# Designing a nanobody against an FkbM family methyltransferase

The target is an FkbM family methyltransferase from Frankiaceae.

Target sequence: MALTSSLAERIPDKVFASAIAYAHRRFEPILSQVRMFVDPHQTAVDVGAWYGPWTYWLSRVARSVVTVEANPELADFVARTAPSNVTVVPKAASDTAGTARLWLPPGGRGTEGRASLLRPTGRDAAGASAAEGRTVDVETIRLDSLDLRDVGLIKVDVEGHELAVLRGAEGLVRRFRPVLVVEVEDARSPAADTLDLLASWGYEGTFHLDGVWHRLEGFDLVGHQRGMEAVAQHGYLRAVAEGTGDSYVNTIVFRPRAARI

Starting nanobody, numbered sequentially along the chain: QVQLQESGGGLVQAGGSLRLSCAASERLSNFYYVGWFRQAPGREREFLAQIYGSGNLGYYAESVKDRTTISRDNAKNTVYLEMNNLNADDTGIYFCAAEGSRRSEDDPPKVYWGQGTQVTVSS

The two are predicted to dock like this:
Amino acid sequence: MALTSSLAERIPDKVFASAIAYAHRRFEPILSQVRMFVDPHQTAVDVGAWYGPWTYWLSRVARSVVTVEANPELADFVARTAPSNVTVVPKAASDTAGTARLWLPPGGRGTEGRASLLRPTGRDAAGASAAEGRTVDVETIRLDSLDLRDVGLIKVDVEGHELAVLRGAEGLVRRFRPVLVVEVEDARSPAADTLDLLASWGYEGTFHLDGVWHRLEGFDLVGHQRGMEAVAQHGYLRAVAEGTGDSYVNTIVFRPRAARI
Amino acid sequence: QVQLQESGGGLVQAGGSLRLSCAASERLSNFYYVGWFRQAPGREREFLAQIYGSGNLGYYAESVKDRTTISRDNAKNTVYLEMNNLNADDTGIYFCAAEGSRRSEDDPPKVYWGQGTQVTVSS
Repeated sequence: MALTSSLAERIPDKVFASAIAYAHRRFEPILSQVRMFVDPHQTAVDVGAWYGPWTYWLSRVARSVVTVEANPELADFVARTAPSNVTVVPKAASDTAGTARLWLPPGGRGTEGRASLLRPTGRDAAGASAAEGRTVDVETIRLDSLDLRDVGLIKVDVEGHELAVLRGAEGLVRRFRPVLVVEVEDARSPAADTLDLLASWGYEGTFHLDGVWHRLEGFDLVGHQRGMEAVAQHGYLRAVAEGTGDSYVNTIVFRPRAARI
Repeated sequence: QVQLQESGGGLVQAGGSLRLSCAASERLSNFYYVGWFRQAPGREREFLAQIYGSGNLGYYAESVKDRTTISRDNAKNTVYLEMNNLNADDTGIYFCAAEGSRRSEDDPPKVYWGQGTQVTVSS
């Protein structure tokens, strides 16, 4: 497709969803290995779906997928493009059920049109981000309230709201002991709070860096993140093309600690 | 010690607007919630609005949600409350409050309060 914003918006929804899914898998190598974490007889939950790259790949390996996306436009997009084993919940996962307002800041996830993915991000390249964000009324839910069964994996990537999402899922986590794939970004929310919660649930983490899996234990995640400004300066497609996604750690795979001898 | 300092109160004419500020002594993401309450003379303290210290969700009291906006500036560690179409019932002391993001196994999160700022709406 051409590089203009007009042409990007004319791509059929399903083609765009597929393109984003393949591009995102390159950016998040964990997605190419998702079969290692997902039981094909269990349900996977995708919280913070965006254009649905995790939903796309999870739907091909899990029995079913429950996708929780607060942005009504993105939730509708995923509903129109996902296969029949996907159920979309157009609500915000949180620790409290109710009605709330979701603020969508300029340049943040959920404020991009398709065309913005073609531009580099960064202070100089993000001059268009001078526009004010917008507010959307949303319903909030706890994941525990969805009466989900046999949950094998929960992905949480909600741009700083992960702790509240996890607190609203404590029942599911204690009951089903799913794999938890969580974005941990100290600049948005103290990493220690999330790590302490998951450790209190008996979970331990691993991450992928430069083609290799590492244990989170002993890794200075916060120091790594403070030192890695280059990933924050790249646009989505540019970061995928340059492979910088595998050099920056913010996605952690948490699993129940195995019994020790 | 966490400190919260409100500002922006004072006398406002009915039908007018106000913008209150709450400056925190540390980054907002260290708090689970940051919010605004008010207390009219002789009445109980009333919740108005709150946001999570991180993330982009906010909750509003139903009585004020149509004319109230809570927002924040992370660089300044400051949370704002904007209210429009003020009336006499909006007169009171407005308090900023923050709930700490829990880090201790044994302690419930602490709640911190500012000293309050007076808002008086003249008719």

All structures and binding effects described here are computed predictions, not measurements.

## 1. Y33N/Y59T

Binder Y33 in CDR1 only grazes target D95 and T96. Binder Y59 in CDR2 packs against target T96, T99, A100 and T140, hydrogen bonding to T140 and the T96 backbone. If built, would the Y33N/Y59T mutant beat the starting design?

Result: Most likely yes, by prediction, and both replacements are carried forward. N33 has no steady contact and T59 just brushes target T99 and A100. Binder L57 loses target T140, while binder R102 gains target R167. Smaller side chains may let the loops settle differently, but neither replacement can be credited alone.

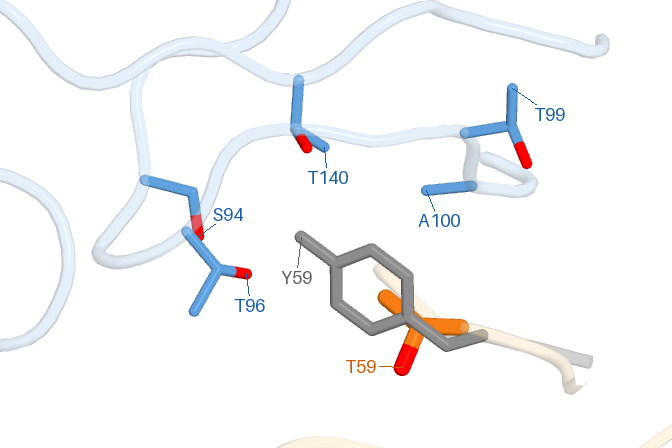
Y59T near target T96, T99, A100 and T140, with the old side chain gray, the new one orange and target residues blue. These views use one predicted model apiece and draw its polar contacts as dashes; the description keeps to bonds found in a majority of the models.

## 2. R102L

Binder R102 in CDR3 rests against target R167 and makes a backbone hydrogen bond to it, despite their like charges. Does R102L help or hurt binding?

Result: It is predicted to hurt. Leucine keeps the packing and removes the repulsion but loses the hydrogen bond, while binder S54 gains a bond to target S189. The backbone bond may be worth more than the charge relief.

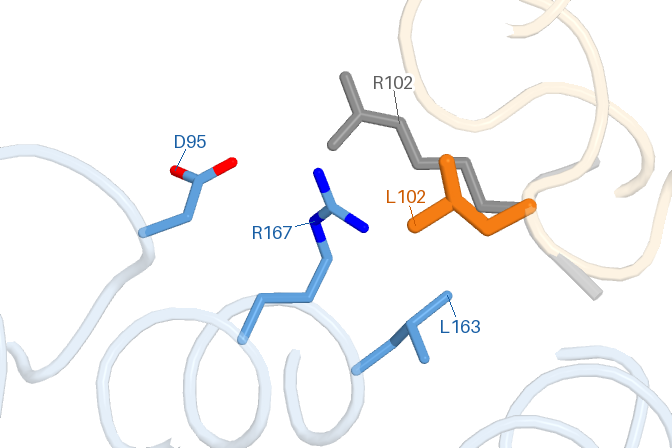
R102L beside target D95, L163 and R167.

## 3. N56Y

Binder N56 in CDR2 lies against target W103, and their backbones share a hydrogen bond. Is the N56Y mutant at least as good as the best design so far?

Result: Yes, it is predicted to surpass it, and N56Y is kept. Tyrosine preserves the backbone bond and packs against target L102, V158, E159 and H161. Binder R27 gains target A187, and binder S29 gains A187 and R188, although binder Y32, Y52 and S54 give up some contact. The ring probably fills a partly hydrophobic patch that asparagine cannot reach.

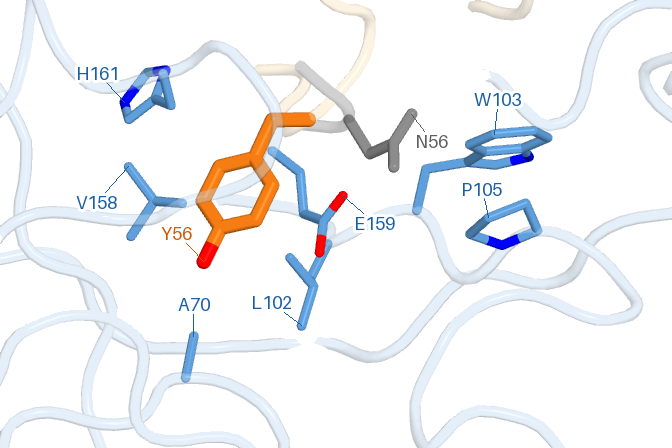
N56Y among target L102, W103, V158, E159 and H161.

## 4. Y56R/L57A

Binder Y56 occupies that patch, and its CDR2 neighbor L57 sits against target A92, A100, L102 and H161. What does Y56R/L57A do to affinity?

Result: It sharply lowers predicted affinity, and the mutant cannot be placed reliably on the target. Trading a ring for a charge while shortening the leucine probably strips away hydrophobic packing, though the two effects cannot be separated.

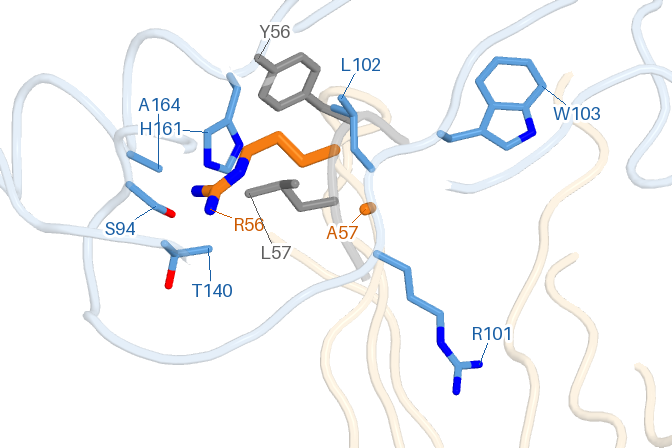
Y56R/L57A laid onto the earlier design's pose, near target L102, W103 and H161.

## 5. R103Q

Binder R103 in CDR3 makes only glancing contact with target D193 and D196. Is R103Q a neutral change?

Result: No, it is predicted to be highly detrimental. Glutamine finds no lasting contact, and binder R27 and S29 lose their hold on target A187 and R188. Binder Y56 gains packing with target W103 and P105, and binder E105 forms a salt bridge with target R167. The positive charge may matter near those aspartates, but such light contact does not fully explain the drop.

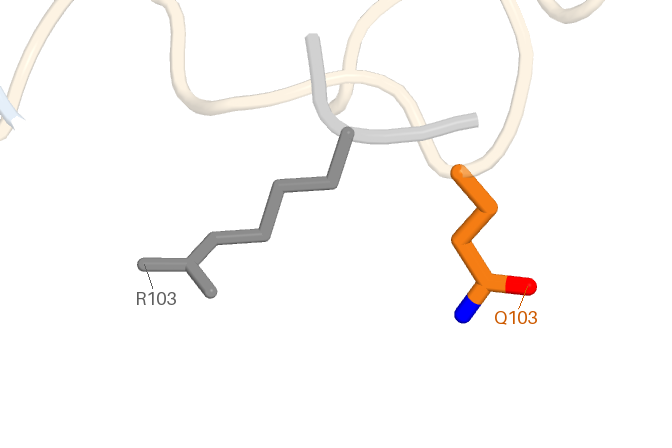
R103Q with the old binder laid onto the new pose and no target residue close enough to draw.

## 6. Y52R

Binder Y52 in CDR2 hydrogen bonds to target D95 and packs against D95 and H161. Is Y52R bad news for binding?

Result: Yes, predicted binding weakens. Arginine forms a salt bridge with target D95 and still meets H161, but the pose shifts. Binder S54 and Y56 gain contacts, while CDR1 loses those with target A187 and R188. The long, flexible side chain may satisfy D95 at the expense of the wider fit.

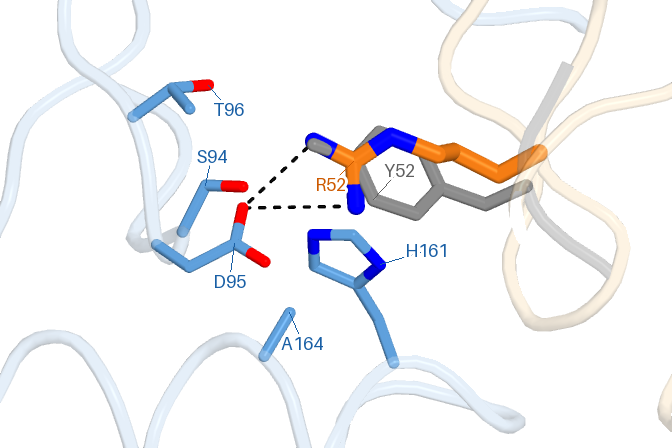
Y52R beside target S94, D95 and H161.

## 7. S29W/R103L

Binder S29 in CDR1 hydrogen bonds to the target A187 backbone and leans on R188, while binder R103 skims target D193 and D196. If built, would S29W/R103L outdo the best design so far?

Result: Probably not, as it is predicted to fall far short. W29 still meets target R188 but lacks the hydrogen bond, and L103 only grazes target D196, L197 and S200. Binder R27 loses its bond to the target D186 backbone and its packing with A187. Given R103Q, losing the arginine could be explanation enough, so the tryptophan's share is unknown.

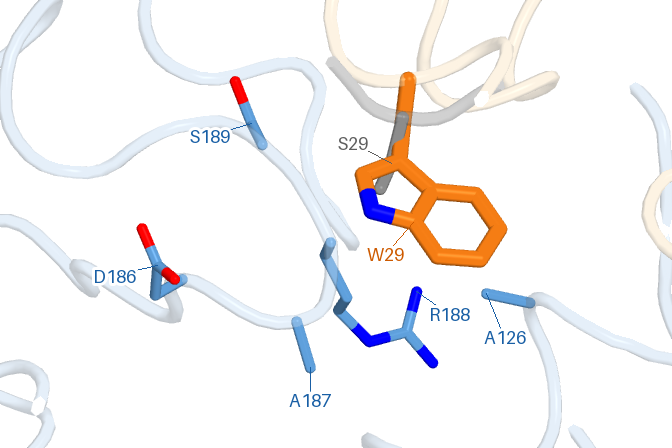
S29W near target D186, A187 and R188.

## 8. Y52F

Binder Y52 offers its hydroxyl to target D95 and its ring to D95 and H161. Does Y52F, which removes only the hydroxyl, help or hurt?

Result: It hurts predicted binding badly, leaving no dependable bound structure. Since the ring remains, the hydrogen bond to target D95 appears to be an important anchor. That would also explain why arginine, which can still bond to the aspartate, costs less.

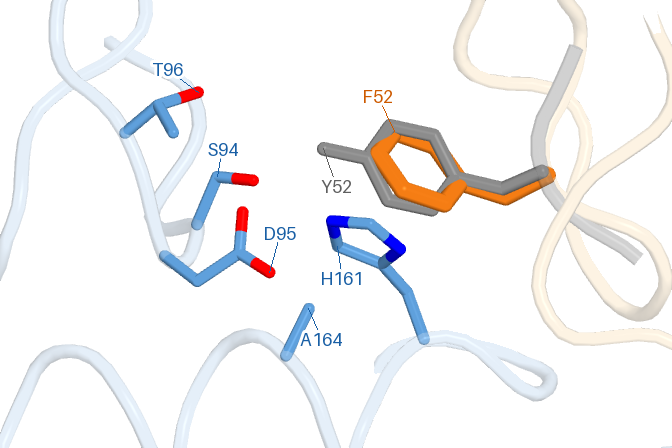
Y52F beside target D95, H161 and A164.

## 9. Y32N

Binder Y32 in CDR1 also hydrogen bonds to target D95, and it rests on L163. Does the Y32N mutant at least match the best design so far?

Result: No, its predicted binding is far weaker and its placement uncertain. Asparagine can donate a hydrogen bond, but is probably too short to reach target D95 while covering the hydrophobic L163.

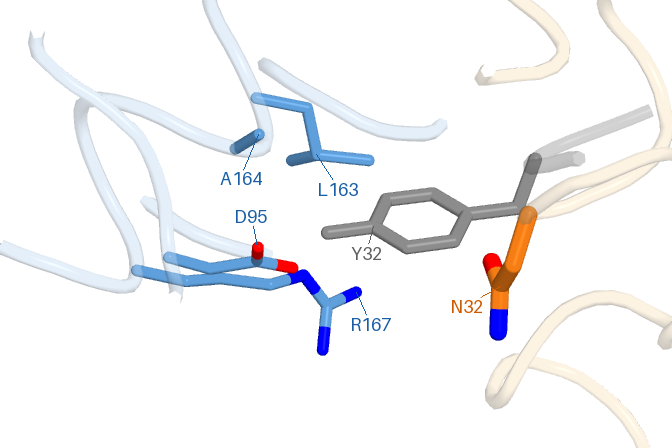
Y32N near target D95, L163, A164 and R167.

## 10. R27W/Y32I

Binder R27 in CDR1 forms a salt bridge with target D186, bonds to its backbone, touches A187 and sits near the like-charged R226. Binder Y32 spans target D95 and L163. What happens to affinity with R27W/Y32I?

Result: Computed affinity drops steeply, and no convincing pose emerges. Tryptophan cannot form the salt bridge, nor isoleucine the side-chain hydrogen bond. Losing Y32 is already costly in Y32N, so the effect of R27W itself remains open.

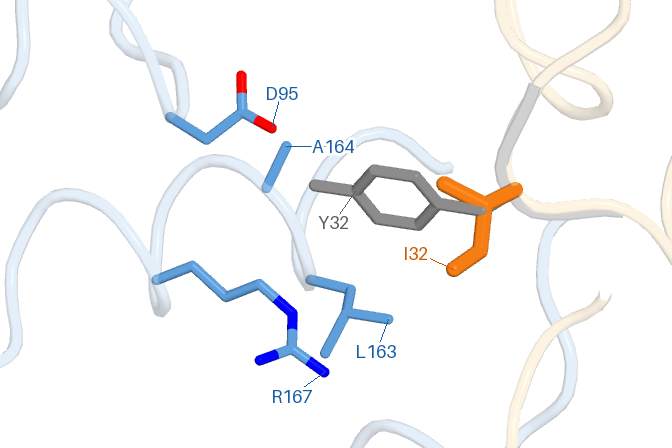
Y32I laid onto the earlier design's pose, near target D95 and L163.

## 11. G58S

Binder G58 in CDR2 shares a backbone-to-backbone hydrogen bond with target R101. Is G58S neutral for binding?

Result: No, it is predicted to be beneficial, and it joins the best design so far. Serine makes the same backbone bond, so its contacts do not explain the gain. Being less flexible than glycine, it may steady this stretch in its bound shape.

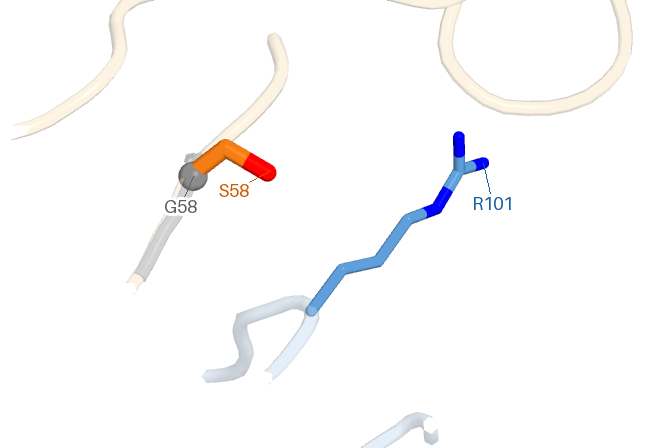
G58S beside target R101.

## 12. Y52A/R103K

Binder Y52 still engages target D95 and H161. In the best design so far, binder R103 now packs against target D193 and forms salt bridges with D193 and D196. Is Y52A/R103K bad news?

Result: Yes, predicted binding is much worse. A52 scarcely reaches target H161, and K103, though still positive, only brushes target D196, L197 and S200. Binder R27 also comes near the like-charged target R226. Losing the D95 bond probably accounts for much of this, as Y52F suggests, and the missing salt bridges may add to it.

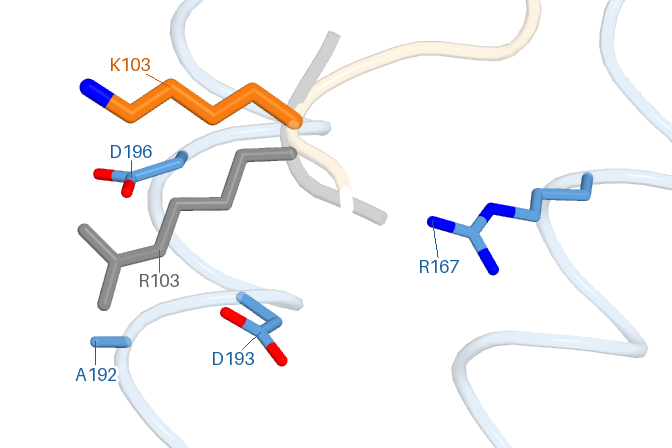
R103K near target R167, D193 and D196.

## 13. S54I

Binder S54 in CDR2 tucks against target G160. If built, would the S54I mutant beat the best design so far?

Result: Probably not, as it is expected to fall short. Isoleucine packs against target R188 instead of G160. A small residue can approach a glycine closely, and the bulkier, branched one may not fit there.

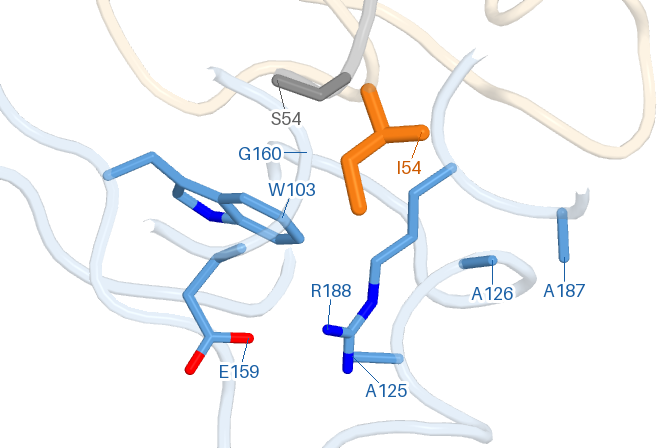
S54I near target E159, G160 and R188.

## 14. S29T

Binder S29 bonds to the target A187 backbone and lies against R188. Does S29T help or hurt?

Result: Neither, as predicted binding is about the same, and serine stays. Threonine keeps the R188 packing without the hydrogen bond, while binder N74 picks up target A126. Either the bond contributes little or the new contact offsets its loss.

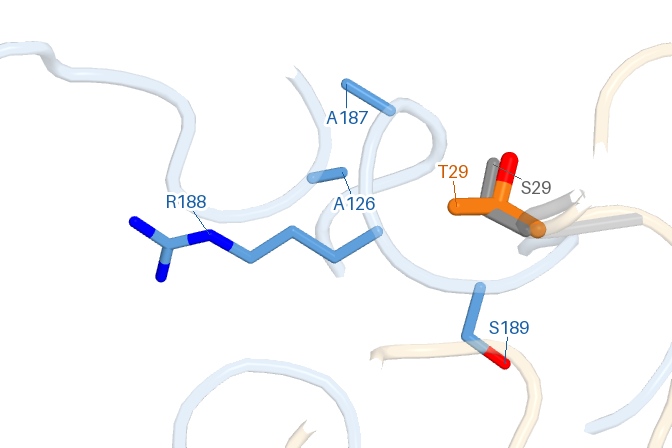
S29T near target A126, A187 and R188.

## 15. Y56N/T59D

Binder Y56 covers target L102, V158, E159 and H161 and bonds to the W103 backbone, while binder T59 rests on target A100. Is Y56N/T59D at least as good as the best design so far?

Result: No, it is predicted to fall far below it, with no trustworthy pose. Y56N undoes an earlier gain, and aspartate beside the nonpolar target A100 may add a penalty, though T59D is not tested alone.

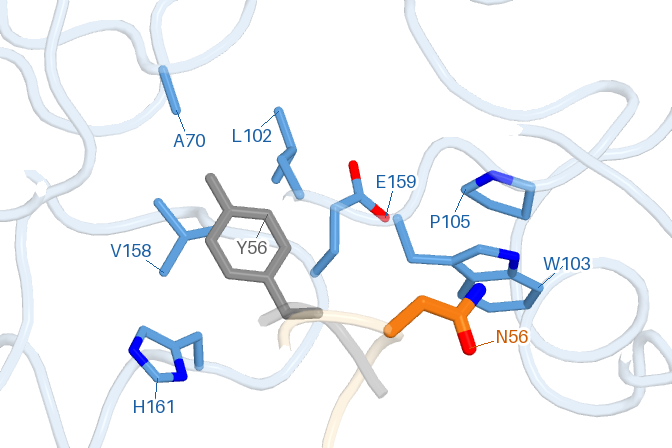
Y56N laid onto the earlier design's pose, near target L102, V158, E159 and H161.

## Which design comes out best?

The overall best carries Y33N/N56Y/G58S/Y59T. It is predicted to bind far better than the start, with a confidently modelled interface.

Final sequence: QVQLQESGGGLVQAGGSLRLSCAASERLSNFYNVGWFRQAPGREREFLAQIYGSGYLSTYAESVKDRTTISRDNAKNTVYLEMNNLNADDTGIYFCAAEGSRRSEDDPPKVYWGQGTQVTVSS

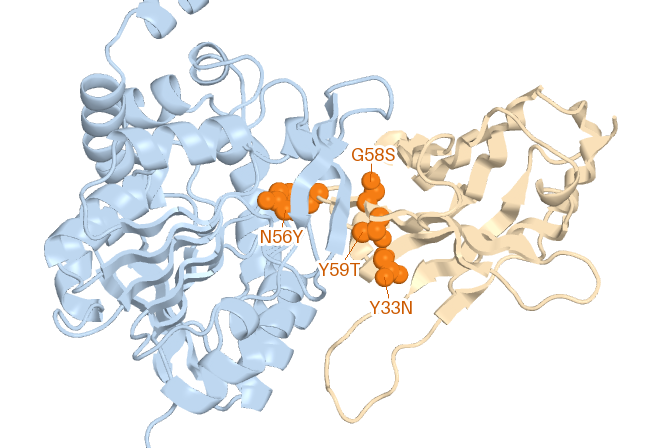
The whole final complex, with the target pale blue, the binder pale orange and side chains that differ from the start as orange spheres.

## What does this target want from a binder?

The predictions favor tyrosines at binder positions 32 and 52, where each combines ring packing with a hydrogen bond to target D95. They also favor tyrosine at 56, which shares the surface around target L102 and H161 with binder L57. The CDR2 backbone pairs with target R101 and W103, and serine is preferred to glycine at binder position 58. Position 54 suits a small side chain, and the smaller N33 and T59 are favored as a pair.

In CDR3, the predictions favor arginine at 103, facing target D193 and D196, and at 102, despite nearby target R167. In CDR1, position 29 accepts serine or threonine, and R27 pairs with target D186, although its own importance is never isolated.

The changes to avoid, by these predictions, are replacing the tyrosines at target D95, even with phenylalanine at 52, stripping hydrophobic bulk from binder positions 56 and 57, putting isoleucine at 54, and removing either of those CDR3 arginines.